The target was the transcriptional regulator MntR from Thermodesulfobacteriota, possibly a single domain of it.

Target sequence: MDGLSASQEDYLEVIFHLSRDKRQARAKDIAQALKVSRASVTEALRGLSKRKLINYAPYEAISLTVGGRKAALDVVQRHQALKNFFIRILAVDEDLADRGACRVEHAAPPEIIKRLTALGLFLEKRDKALLAEFTNSLSSADNKRL

Starting binder: SAAALIALYEYLKDVIKEYTKSKVKQANKDLAKAEAKLAKDPGNEEYKNKVDLIKDYIDNTIVVGKEALEDLLEVFTQAIKAFLNN

Computed backbone of the complex, before any changes:
Amino acid sequence: MDGLSASQEDYLEVIFHLSRDKRQARAKDIAQALKVSRASVTEALRGLSKRKLINYAPYEAISLTVGGRKAALDVVQRHQALKNFFIRILAVDEDLADRGACRVEHAAPPEIIKRLTALGLFLEKRDKALLAEFTNSLSSADNKRL
Amino acid sequence: SAAALIALYEYLKDVIKEYTKSKVKQANKDLAKAEAKLAKDPGNEEYKNKVDLIKDYIDNTIVVGKEALEDLLEVFTQAIKAFLNN
Repeated sequence: MDGLSASQEDYLEVIFHLSRDKRQARAKDIAQALKVSRASVTEALRGLSKRKLINYAPYEAISLTVGGRKAALDVVQRHQALKNFFIRILAVDEDLADRGACRVEHAAPPEIIKRLTALGLFLEKRDKALLAEFTNSLSSADNKRL
Repeated sequence: SAAALIALYEYLKDVIKEYTKSKVKQANKDLAKAEAKLAKDPGNEEYKNKVDLIKDYIDNTIVVGKEALEDLLEVFTQAIKAFLNN
């Protein structure tokens, strides 16, 4: 197991979100967010701590290390990029796009997700240019042809 | 075009299926090695725990792949409907 598992990435993402806005991540809150037992959380946190991705000590809040923050940001950025692709390119509603992004991002190689979202950004840029050309054509005449 | 959306769906579907198969195939090889070590030392709790962890990894990997395929289909079904209505 050379990289992070989908489960470990979910833990890092949850810890990142729970730690936002000066809030503290607690094992109780992680268990509630992921709908798993506190025993499962304890084992996962031990694994992340062994990988030096989190600070995990008795009676202390759970926090990300520098490396853990970098890994969590990468997961969050991949999720958001895929969600945006579903919304902006595929015209999918936000709830389905969010759920789909969450599940697909863990089930496909990260390099495929990166290339897909890069394609989406390219297509979005071209769509804006095409829209501008259409708008300019409207200002030059009425559409009385036909 | 609708044909382009269908092609992208089929591509991503195959990507997810093959990624899942590849991870399960490797994990089954790792499981066989872990089971062989346990068979030589059946009372070893570390070896027993390793076997259990690999089995759990396999089960989770299959579920993640299956759920992703279900959501992928739903996403592209909605995308195609939106394209055809526009």

All structures and outcomes here were computed, so each verdict reflects a predicted interface score rather than a measured affinity.

## Mutant 1

E74L+A79V scored below the starting design, which remained the incumbent. On binder helix 2, E74 had formed a salt bridge with target R99 and touched L96, while A79 lay against target L90. The mutant could not be placed reliably. Losing the charge pair or crowding the alanine site may have been responsible.

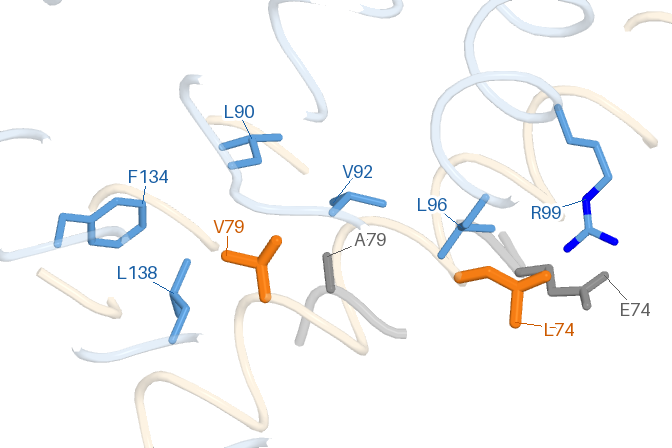
E74L+A79V is shown near target L90, L96 and R99, with old side chains gray, new ones orange and target residues blue. Dashes in these pictures mark polar contacts in a single prediction; the description keeps to bonds found in a majority of the models.

## Mutant 2

E74K+Q78F was inferior by the score and gave no dependable binding geometry. Binder Q78, on helix 2, had hydrogen-bonded to the backbone and side chain of target D93 while contacting V92 and L96. Phenylalanine cannot make those bonds, and lysine at 74 might repel target R99.

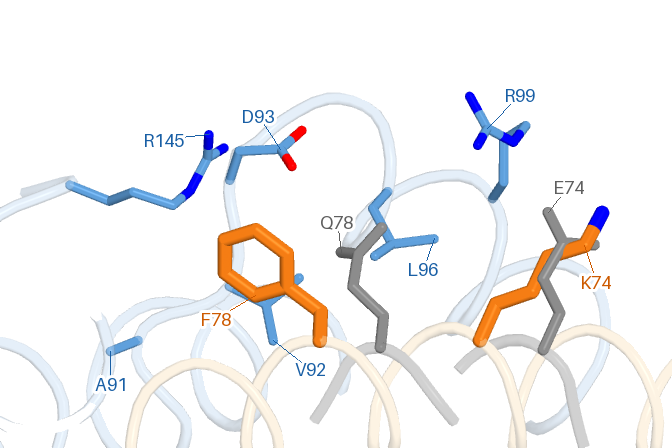
E74K+Q78F is shown beside target V92, D93, L96 and R99.

## Mutant 3

Y19F+F76Y+Q78Y was expected to reduce affinity. Binder Y19, on helix 1, had rested against target A107, A108 and P109, and binder F76 against target L90. The new placement was uncertain. Replacing the glutamine that bonded to target D93 was one plausible cost, although none of the changes was isolated.

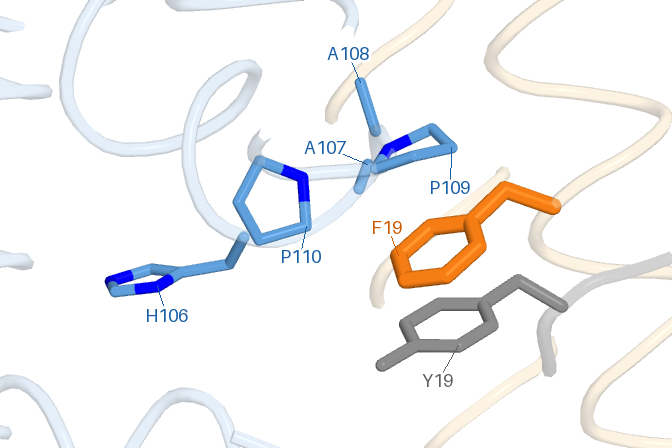
Y19F is shown beside target A107, A108 and P109.

## Mutant 4

The helix 1 pair L8V+V15T scored below the incumbent. Binder L8 had contacted target F85 and L116, and binder V15 target P109 and I112. No reliable complex emerged, but a shorter side chain and a more polar one would probably cover this hydrophobic surface less well.

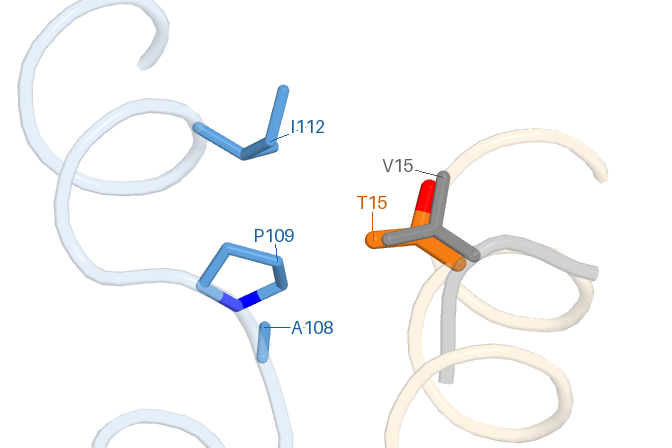
V15T is shown near target P109 and I112.

## Mutant 5

By the score, V64G+F76L+A79V was inferior. On helix 2, V64 had touched target H106, while F76 and A79 shared target L90. The mutant's position was unresolved. Glycine may have loosened the helix, and the other changes may have disturbed the fit around L90.

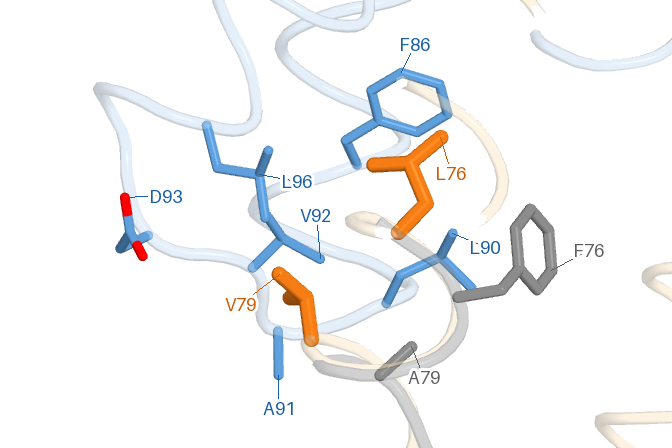
F76L+A79V is overlaid on the earlier pose near target F86, L90 and V92.

## Mutant 6

E10D+I62E+L73K scored below the incumbent and lacked a trustworthy pose. Neither E10 on binder helix 1 nor I62 and L73 on helix 2 had touched the target consistently, so the contacts did not explain the result.

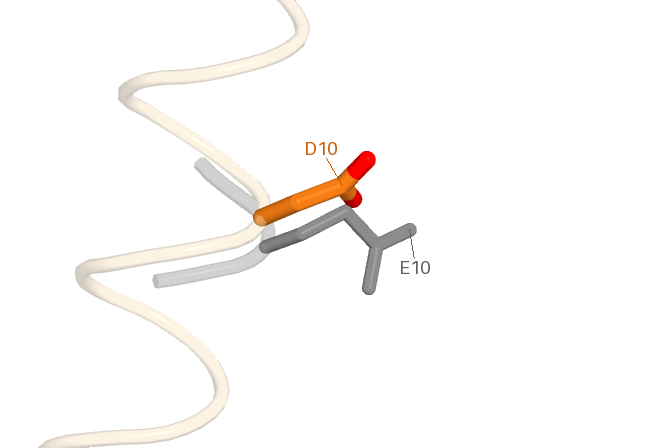
E10D is shown with no target residue close enough to draw.

## Mutant 7

Reduced affinity was expected for D30W+V75F, leaving the starting design in place. Binder D30, on helix 1, had no persistent target partner, whereas V75, on helix 2, sat against target F86 and L96. Phenylalanine may have been too bulky there, but the modelled complex was too uncertain to confirm this.

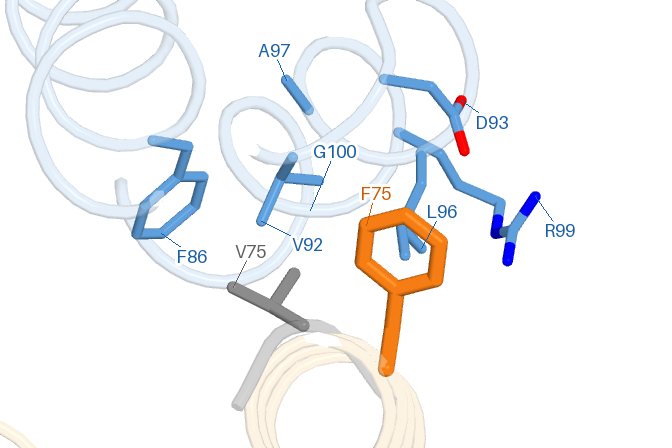
V75F is overlaid on the earlier pose near target F86, L96 and G100.

## Mutant 8

N60D+V64T scored far above the starting design and became the incumbent. On helix 2, N60 had made no steady contact, but D60 hydrogen-bonded to the backbone of target A6 and S7. These residues begin a helix, where exposed amide groups typically welcome a carboxylate. Binder position 64 switched from target H106 to A6.

Elsewhere, binder Y11 gained contact with target I112, binder Y57 reached target S5, and binder K23 hydrogen-bonded to the backbone of target H106. Binder D71 stopped packing against target R99. Capping the target helix may have anchored this broader interface, though the two changes were not introduced separately.

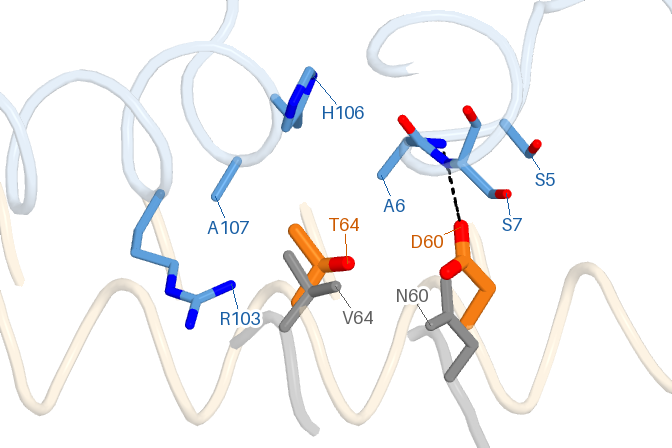
N60D+V64T is shown beside target S5, A6, S7 and H106.

## Mutant 9

D60Q was inferior to the new incumbent by the score. Glutamine only grazed target S5 and S7, without the backbone hydrogen bonds. Binder Y11 also lost target I112, although binder T64 gained target H106. This single change suggested that the start of the target helix suited a short, charged acceptor better than a longer, neutral one.

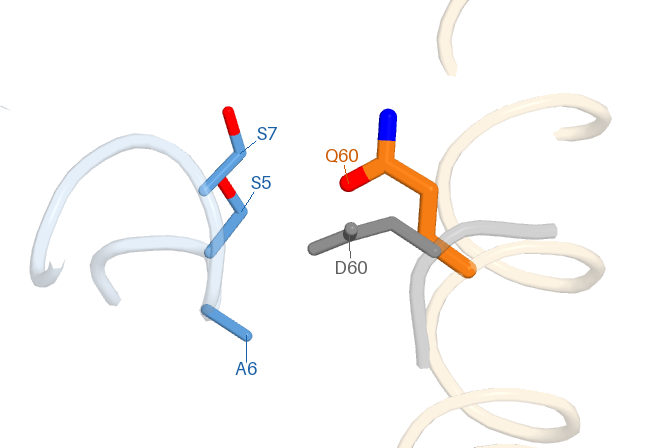
D60Q is shown beside target S5, A6 and S7.

## Mutant 10

Y11A+T64V+V75I was expected to reduce affinity greatly. Truncating Y11 on helix 1 removed its contact with target I112. Binder V64 met target H106 and A107 instead of A6, while binder I75 retained target F86 and L96. Binder D71 gained packing, but binder I16, K23 and Y57 each lost an interaction, suggesting that the cost was spread across the interface.

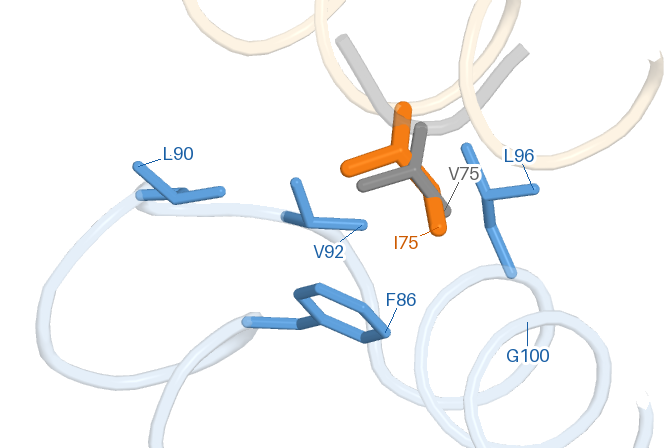
V75I is shown near target F86, L90 and L96.

## Mutant 11

L72W scored below the incumbent. This helix 2 leucine had only brushed target V104, whereas tryptophan reached target F86 and L90. However, binder F76 lost its own contact with L90, so the large ring may have displaced a useful neighbor.

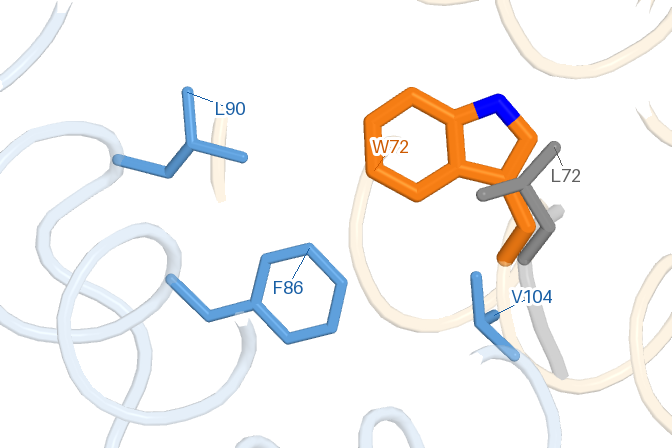
L72W is shown among target F86, L90 and V104.

## Mutant 12

A68M+A79G was far inferior by the score. On helix 2, A68 had nestled against target R103 and V104, and A79 against target L90. The binder adopted a different pose, in which neither new residue held a contact. Methionine may have overfilled a tight site, and glycine may have weakened the helix.

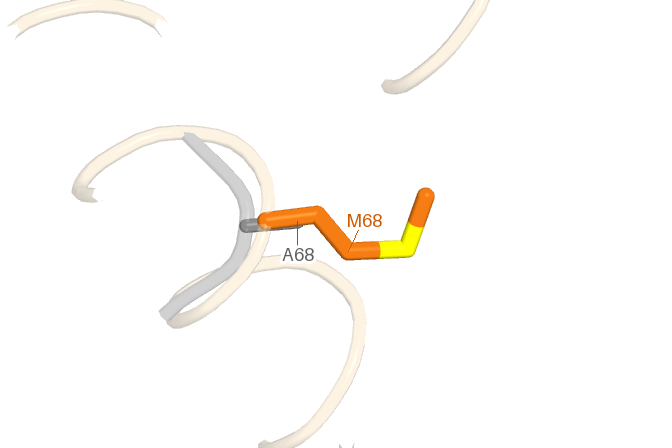
A68M is shown with the old binder overlaid on the new pose and no target residue within drawing range.

## Mutant 13

Y19F+A68S+D71G was expected to reduce affinity. Binder F19 kept the tyrosine's partners, and binder S68 hydrogen-bonded to the backbone of target R103. Glycine at 71, on helix 2, gave up both the salt bridge and firm packing with R103. Binder I16 lost target V104 and A107, and binder K23 lost its backbone bond. These losses apparently outweighed new contacts from binder Y11, Y57 and T64.

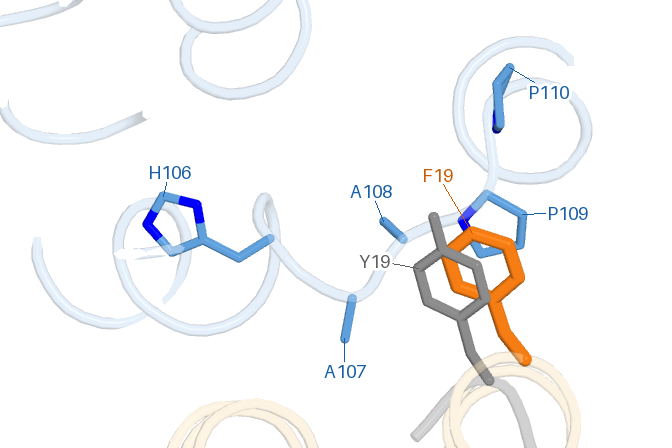
Y19F is shown alongside target H106 through P110.

## Mutant 14

E67W+V75M scored below the incumbent. Tryptophan at 67, on helix 2, still lay against target R103 but could not keep the glutamate's salt bridge. Binder M75 added target V92 and G100 to the valine's partners, while packing by binder D71 shifted from target R103 to G100. Weaker engagement of R103 may have outweighed the methionine's reach.

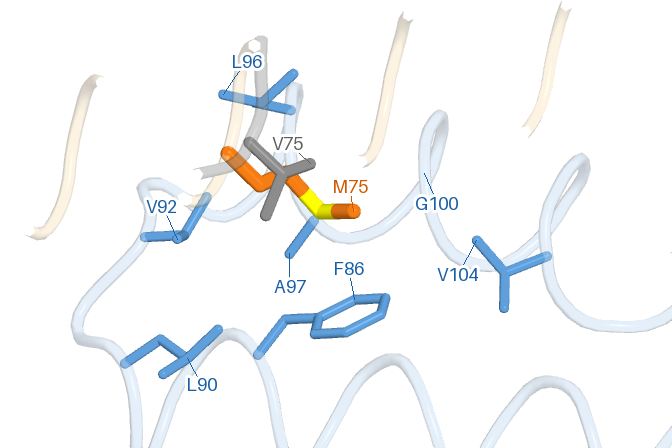
V75M is shown near target F86, V92, L96 and G100.

## Mutant 15

A large reduction in affinity was expected for Y57R+A68F+F76L. On helix 2, Y57 had contacted target M1 and S5, A68 target R103 and V104, and F76 target L90. The mutant had no convincing placement. A ring at the snug alanine site was a plausible obstacle, but removing the other two aromatic groups could also have mattered.

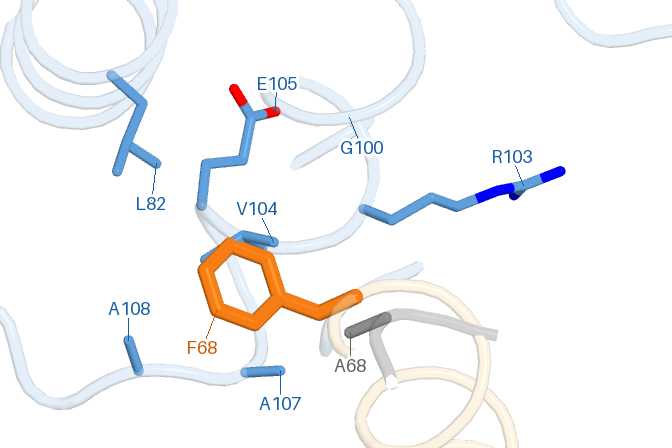
A68F is overlaid on the earlier pose near target R103, V104 and A107.

## Mutant 16

K50R+L53W+V63T was superior by the score, and all three helix 2 changes were carried forward. Binder W53 packed against target M1, which the leucine had only skimmed, and binder R50 made light contact with it too. Position 63 still had no regular partner, but neighboring T64 gained target H106. Fuller coverage of the target's N-terminal methionine may have helped, though no single change could be credited.

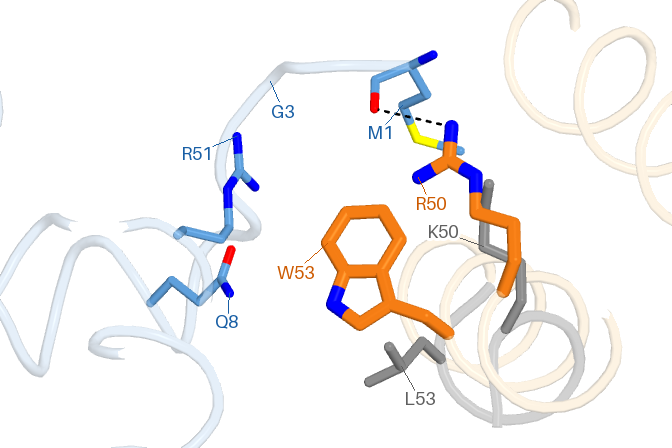
K50R+L53W is shown near target M1, G3, Q8 and R51.

## Mutant 17

D71L was expected to enhance affinity and was retained. The aspartate had formed salt bridges with target R99 and R103, whereas leucine packed against both arginines and the intervening G100. Covering their aliphatic stems and the surface left open by glycine was probably worth more than the charge pairs, especially as binder E67 and E74 still paired with those arginines.

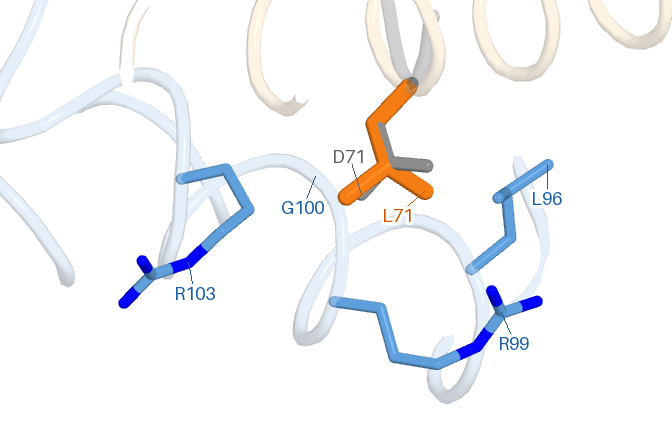
D71L is shown beside target L96, R99, G100 and R103.

## Final design and target preferences

Mutant 17 was the best overall. It carried K50R+L53W+N60D+V63T+V64T+D71L and scored far above the start, with a confidently predicted interface.

Final binder: SAAALIALYEYLKDVIKEYTKSKVKQANKDLAKAEAKLAKDPGNEEYKNRVDWIKDYIDDTITTGKEALELLLEVFTQAIKAFLNN

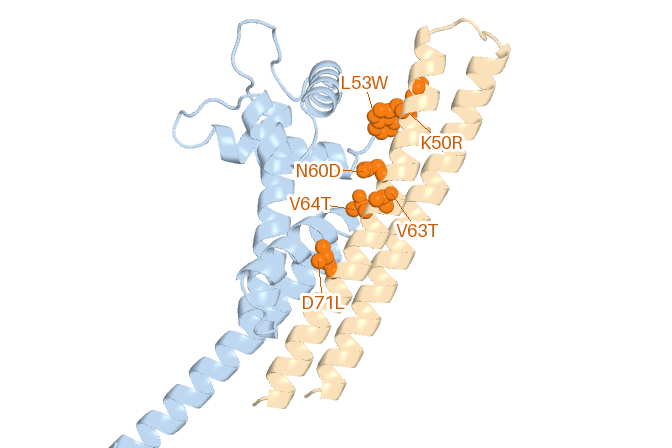
The final complex shows the target in pale blue, the binder in pale orange and the changed side chains as orange spheres.

On binder helix 2, the predictions favored aspartate at 60 against the backbone of target A6 and S7, and leucine at 71 over target G100, each supported by a single change. The favored design kept glutamates at 67 and 74 for target R103 and R99, and glutamine at 78 for target D93. Its small A68, V75 and A79, together with aromatic F76, fitted the target surface formed by F86, L90, L96 and V104. Binder T64, R50, W53 and T63 were supported only in combination.

On helix 1, the favored design used nonpolar or aromatic L8, Y11, L12, V15, I16 and Y19 to cover target F85 and the patch spanning V104 to L116, while binder K23 donated a hydrogen bond to target H106.

The predictions argued against tryptophan at binder position 72 and glutamine at 60. Less directly, from combined changes, they disfavored enlarging 68, 75 or 79, introducing glycine into helix 2, trimming the helix 1 contacts, and replacing E67, E74 or Q78.